User: The target is a restriction endonuclease PLD domain-containing protein from Moraxellaceae: MSELIFSNFYPAELTDKNIYDVMLGLIKNSSSTTIASGYISNDAITEINKLIVENRDKIESFSLLIGMHYIEGFTKNQYIASQHLNSFLKEENMGGVYVSPNNKFHGKIYCFTTSEGVNNGLIGSANLSSFIKNLDRTYETMFLIDEPSMAKNLLEKTQKLISSIGIAIDEAEPLTDADFIVATVDLSNFENVDKLDELALNEIYSDSDIGEYTFEIPLSVDVEKHSQSNLNVFFGKGRENSRGFIIPRPWYEVELIVSKKYTSLEGYPRNKTFTVITNDGWQFECKTQGDYSKNLRSTNNLSILGKWIKGKLEISGALNTGEPVTPKVLEIYGRNSITLKSTRNPNIWLLEF

The starting design is an 80-residue minibinder: MSLRFQLSELVIEAYQLSRELEDVDDPEVQELREILDDVAFIGLGMATSPHDLEDFFFRTIIRRLRATAEELRKVAAEKS

Computed backbone of the complex, before any changes:
């Protein structure tokens, strides 16, 4: 049934269906998928790879045209994720990922064919972004096409587009570090996180009183010594459920361990809750707790601080999603410590990484 | 057979098991299925990583995939 579909999240719940739930359902129930999207997120690409592996016995082919990024710029993570998906698809003889080096395509077209030969399509405003609902706070509109001749015509046009302007990402001229655009970490999907405007951030940094107390806190990556508090808690001990089974902590969760050597210094915020402002303008609450205030964490959700730290590592290309943070990752990034600086306001600290 | 290749095969098997059980109407089965999916997602990232990673991390994920799959099969059998 052809229908209009909107992003369906508070405060505007405009349809009974969620765009990305519909898209997921169509991918899972189709033997062939062909997508042409102007932009992509690296998270979406990783999630697509998971979805194809999960449904490998049903999904026979998958093709993706990325229409804008080669000309306008990829972040390093977008490029690496796209290369990985392309390699997987080629190894499995399923299709590929294509870039458009000489032409822009700004459309958002999703074509599906079931094993029975039924064609469906989605067309509208939604680029290929993460399927996790809370990560996208932009209202999008889509039209579901299930009229067979129109859906087939859309597929044929999309295939012709890809064959005409697309070059497989492994066959196009490789991008280098100088070609990548810089992305910033996006924490906007977390509750209790704010973004300061540039003027407010610049005013804070222009104050001559910042950094009266400054601490360079080494980042712990040793899961064997600090299995409950470090950057790699996912690989640590985990947590026991009601059956006694050990569940790993989420990959983005972080709880920094700070040695007594730093927590005993004059000015260190011990057993306190305080506001952190990051050097790229994110504002959220942190606290220090535990024996000698050894633990430093985001107060409301351990993944806030974790996404900020690991997001910076991911954006720099030092860390791929899912990997452990190793000393080599920090070496590639260019630092192995986080900086905590005081401000004129004793309840506000600057965090730099 | 390398740990990376071993992990890749386990990830595929984990996703297949998860799909086989997606329609089972039981909260314990679905909780374990979600855990298996999460560990398989991280395992996929590691198996396809261009970086040299220590054997410890591969062995940890391999152990967890096997343990979670075994527990999921056991609990699913108890409920059938």

How does it sit?

Expert: Binder helices 2 and 3 cover a hydrophobic patch around target Phe234 and Phe235 and extend to Phe245. Their connecting loop meets target Glu323, while binder glutamates pair with target Arg243. All structures and binding changes here are predicted, not measured.

User: Binder Leu53, in that loop, rests on target Pro324. Does L53S make a better binder?

Expert: No, a poorer one is predicted. Serine only grazes Pro324, suggesting that leucine's nonpolar bulk matters. The start remains the running best.

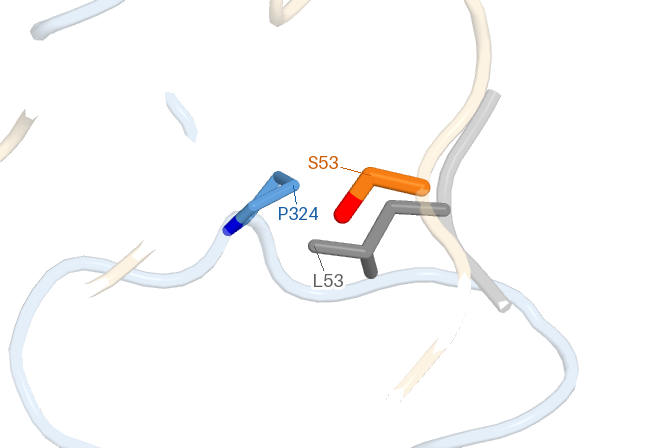
L53S beside target Pro324, with the old side chain gray, the new one orange and target residues blue. These views use one predicted model apiece and draw its polar contacts as dashes; the text goes by what most predictions agree on, which may be fewer bonds.

User: In helix 3, binder Phe57 touches target Phe235 and Pro324, while binder Glu71 pairs with target Arg243 and touches Phe245. Which way do F57M and E71K move binding?

Expert: Sharply downward, as modelled. Met57 loses Phe235, and the Arg243 salt bridges from binder positions 28, 71 and 78 disappear, though binder Glu31 forms one. Lost aromatic packing, reversed charge or both could be responsible.

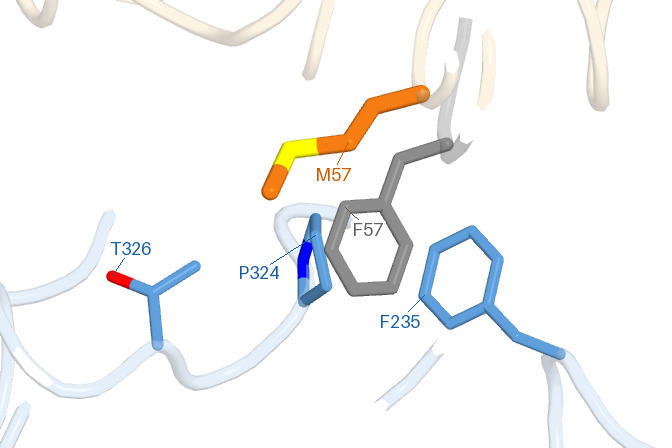
F57M with target Phe235, Pro324 and Thr326.

User: Binder Val11, in helix 1, has no consistent target contact. Does V11F reduce the hold?

Expert: Yes, the predicted hold is greatly reduced, and no reliable binding arrangement emerges. The contacts don't explain why.

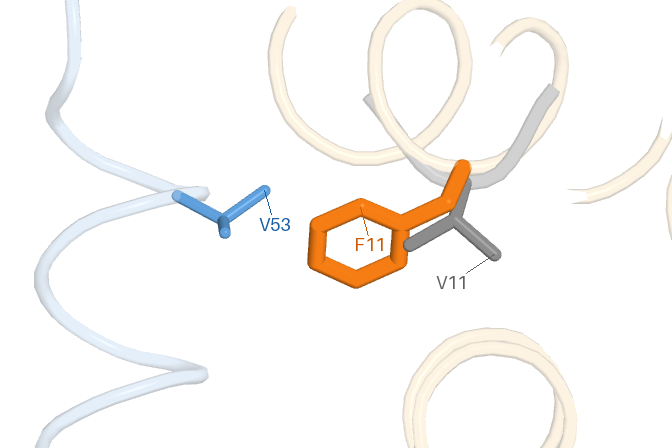
V11F with target Val53.

User: Binder Val39, in helix 2, brushes target Phe234 and Pro248. Rate V39W: helps, hurts or neutral?

Expert: It hurts predicted binding. Tryptophan settles against Pro248, but binder Ile61 loses target Phe234, so the large ring may disturb neighboring packing.

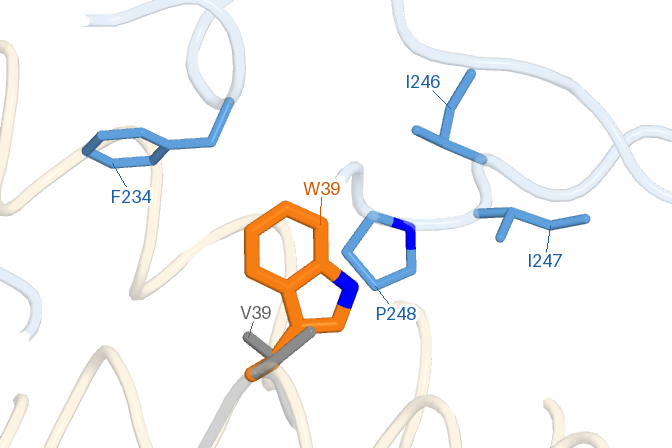
V39W with target Phe234, Ile246, Ile247 and Pro248.

User: Binder loop residues Ser49 and His51 both hydrogen-bond to target Glu323. Does S49Y with H51R beat the running best?

Expert: No, it is predicted to be far poorer and cannot be placed reliably. Larger side chains may not fit here, though neither mutation can be blamed alone.

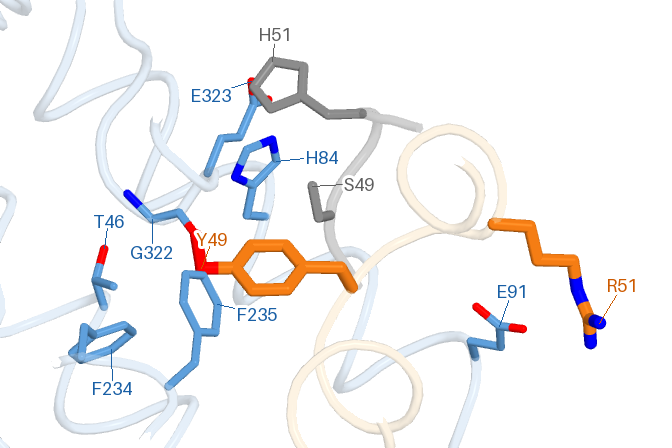
S49Y and H51R with target residues including Gly322 and Glu323.

User: Binder Phe41, in helix 2, lies against target Thr46 and Lys50. Where does F41H move binding?

Expert: Upward, by prediction, so it joins the running best. His41 has no steady partner at this step, while binder Ala67 gains contact with target Phe245. The benefit may be indirect.

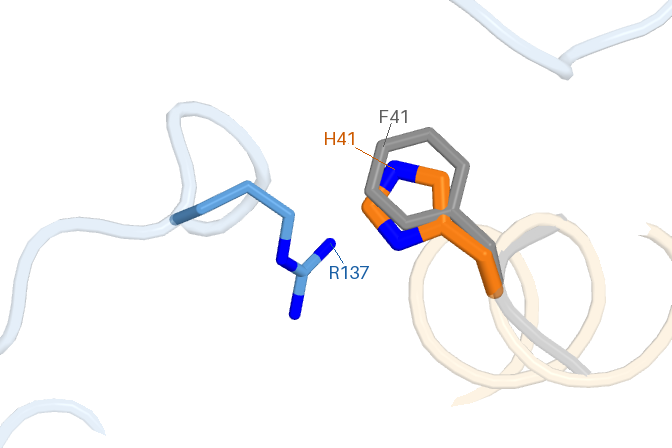
F41H with target Arg137.

User: Binder Ser49 still hydrogen-bonds to target Glu323. Does S49L loosen the hold?

Expert: Yes, the computed hold is much weaker. Leucine touches target Asn320 and Glu323 but has no hydroxyl to donate that hydrogen bond, which likely explains the loss.

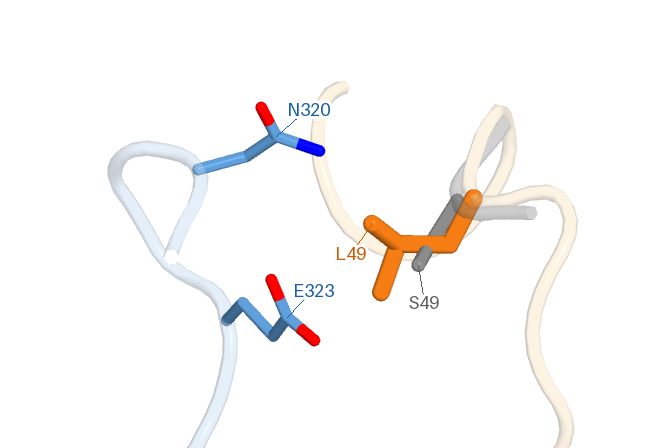
S49L with target Asn320 and Glu323.

User: Binder Glu71 forms a salt bridge with target Arg243 and touches Phe245. How does E71V rate?

Expert: It hurts badly in the prediction. Valine touches both residues without pairing charges, and binder Ala67 leaves Phe245. Packing apparently cannot replace the salt bridge.

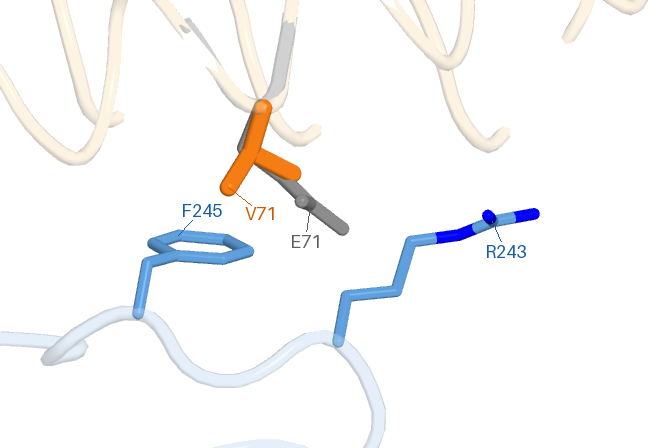
E71V with target Arg243 and Phe245.

User: Binder Ile42, in helix 2, nestles against target Phe234, Trp251 and Gly322. Is the I42T version better?

Expert: No, it is expected to bind less well. Threonine loses Trp251, and binder Thr60 loses target Phe235. A smaller, polar side chain probably fills this aromatic site poorly.

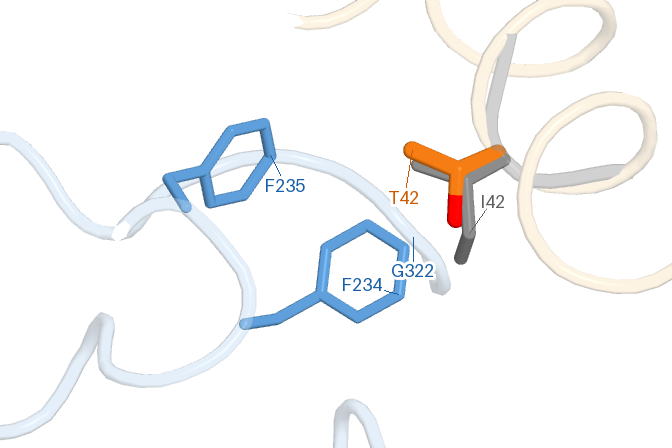
I42T with target Phe234, Phe235 and Gly322.

User: In helix 2, binder Glu28 pairs with target Arg243, and binder Met46 leans on target Phe235. Which direction does binding take with E28S and M46D?

Expert: Steeply downward in the prediction, with no dependable placement. Removing a salt bridge and putting a charge against a hydrophobic patch could each contribute.

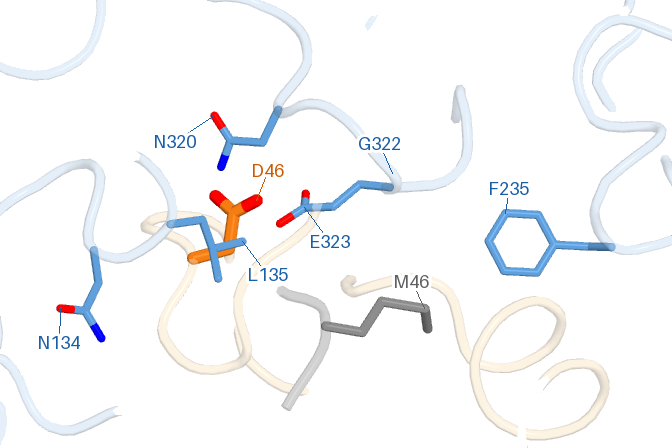
M46D with target residues including Leu135, Phe235 and Glu323.

User: Does E28A alone, replacing that same partner of target Arg243, weaken the hold?

Expert: Yes, the modelled hold weakens. The binder shifts, its Ala28 meets target Phe245, and its Glu71 also loses Arg243. Binder Glu31 picks up target Arg243 and Asn241, apparently without making up the difference.

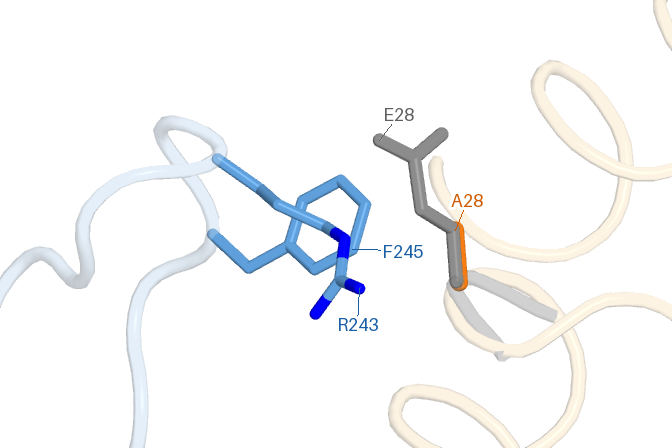
E28A with target Arg243 and Phe245.

User: Binder Ser49 bonds to target Glu323, and binder Glu78, in helix 3, pairs with target Arg243. Do S49N and E78Y together help, hurt or do neither?

Expert: They hurt predicted binding severely, leaving the binder's position uncertain. Either polar contact could matter, although the result fits the earlier losses on replacing Ser49.

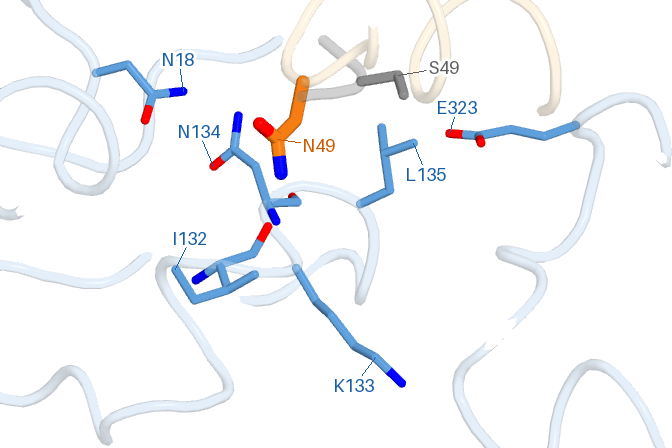
S49N with target residues including Asn134, Leu135 and Glu323.

User: Binder Met46 sits against target Phe235. Does M46L give a better binder?

Expert: Yes, a better one is predicted, and the running best now carries F41H and M46L. The binder shifts, with leucine only skimming target Phe235, Gly322 and Pro324. Binder Ser49 gains packing against target Glu323, while binder His51 loses its hydrogen bond there. The new seating may help, but the contacts offer no clear reason.

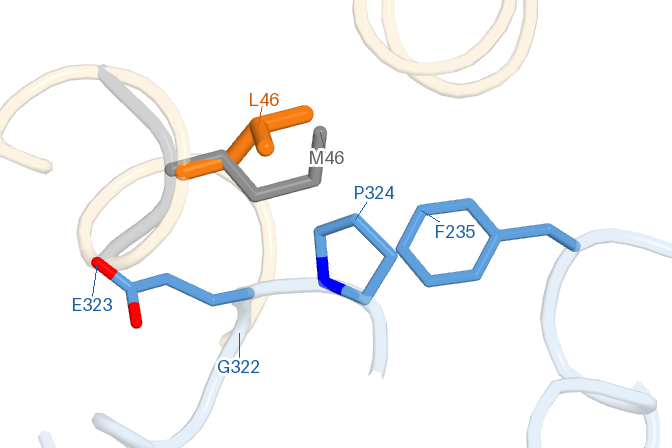
M46L with target Phe235, Gly322, Glu323 and Pro324.

User: Binder Arg33, in helix 2, lacks a steady partner, while binder Glu78 pairs with target Arg243. Which way do R33K and E78N send binding?

Expert: Downward, as computed. Neither new residue keeps a target contact, and binder His41, Phe56 and Ala67 lose packing. The missing salt bridge is a plausible cause, but this step doesn't isolate it.

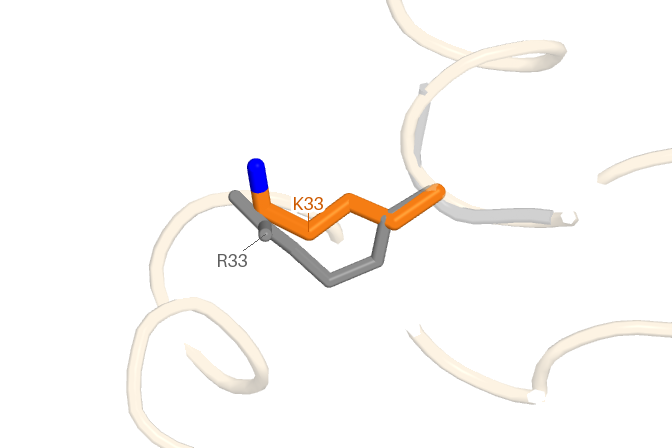
R33K, with no target residue near enough to draw.

User: Binder Leu46 skims target Phe235, Gly322 and Pro324. Binder Arg64, in helix 3, hydrogen-bonds to the backbone of target Phe234 and Gly236 and touches Pro248. Do L46V and R64Y reduce the hold?

Expert: No, the predicted hold becomes firmer, and both are kept. The binder shifts, setting Val46 against target Phe235 and Tyr64 against target Ile247 and Pro248. Nonpolar packing may outweigh the lost hydrogen bonds, though the credit belongs to the pair.

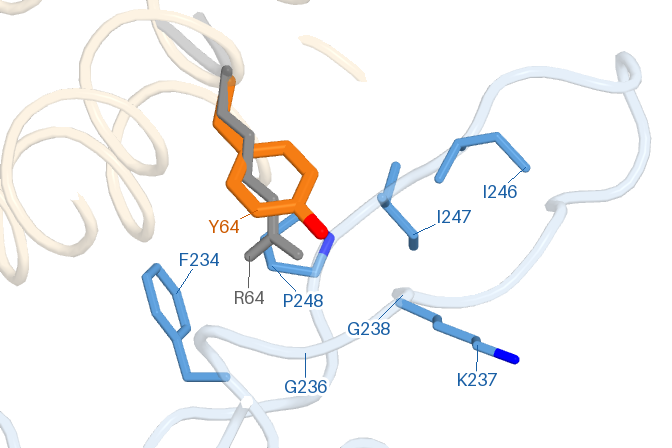
R64Y with target residues including Phe234, Gly236, Ile247 and Pro248.

User: Binder Thr68, in helix 3, touches target Phe245. Is T68V helpful, harmful or neutral?

Expert: Harmful, by prediction. Valine retains Phe245, and binder Tyr64 gains a hydrogen bond to the backbone of target Gly238, so the contacts leave the decline unexplained.

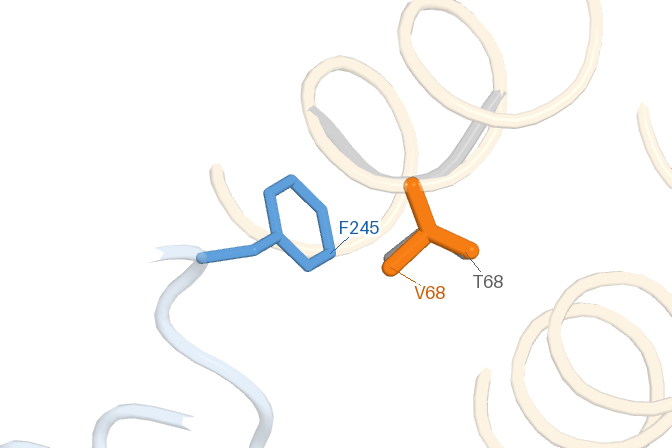
T68V with target Phe245.

User: Which design is best overall?

Expert: The one carrying F41H, M46V and R64Y relative to the start. Its interface is confidently modelled, and it is predicted to bind far better than the starting design: MSLRFQLSELVIEAYQLSRELEDVDDPEVQELREILDDVAHIGLGVATSPHDLEDFFFRTIIRYLRATAEELRKVAAEKS

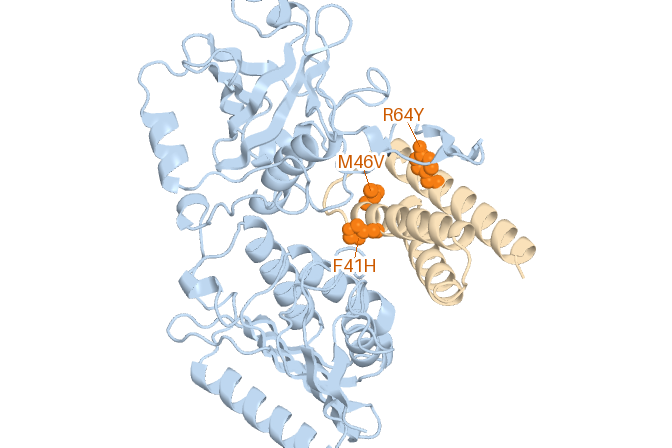
The final complex, with the target pale blue, the binder pale orange and side chains that differ from the start as orange spheres.

User: What does this target want from a binder?

Expert: The predictions favor a hydrophobic center, with binder Ile42, Val46, Phe57 and Ile61 covering target Phe234 and Phe235, and binder Leu53 on target Pro324. They favor histidine over phenylalanine at binder position 41, and a branched nonpolar residue at 46, best as valine combined with Tyr64, whose ring meets target Ile247 and Pro248.

Around that center, they favor polar anchors: the small hydroxyl side chain of binder Ser49 for target Glu323, and binder Glu28 and Glu71 for target Arg243. Binder Thr68 is worth keeping, as perhaps is Glu78, although its salt bridge is absent from the final model.

They argue against large aromatics at binder positions 11 and 39, small polar residues at 42 and 53, added bulk at 49, removing the negative charge at 28 or 71 and, less certainly, introducing one at 46.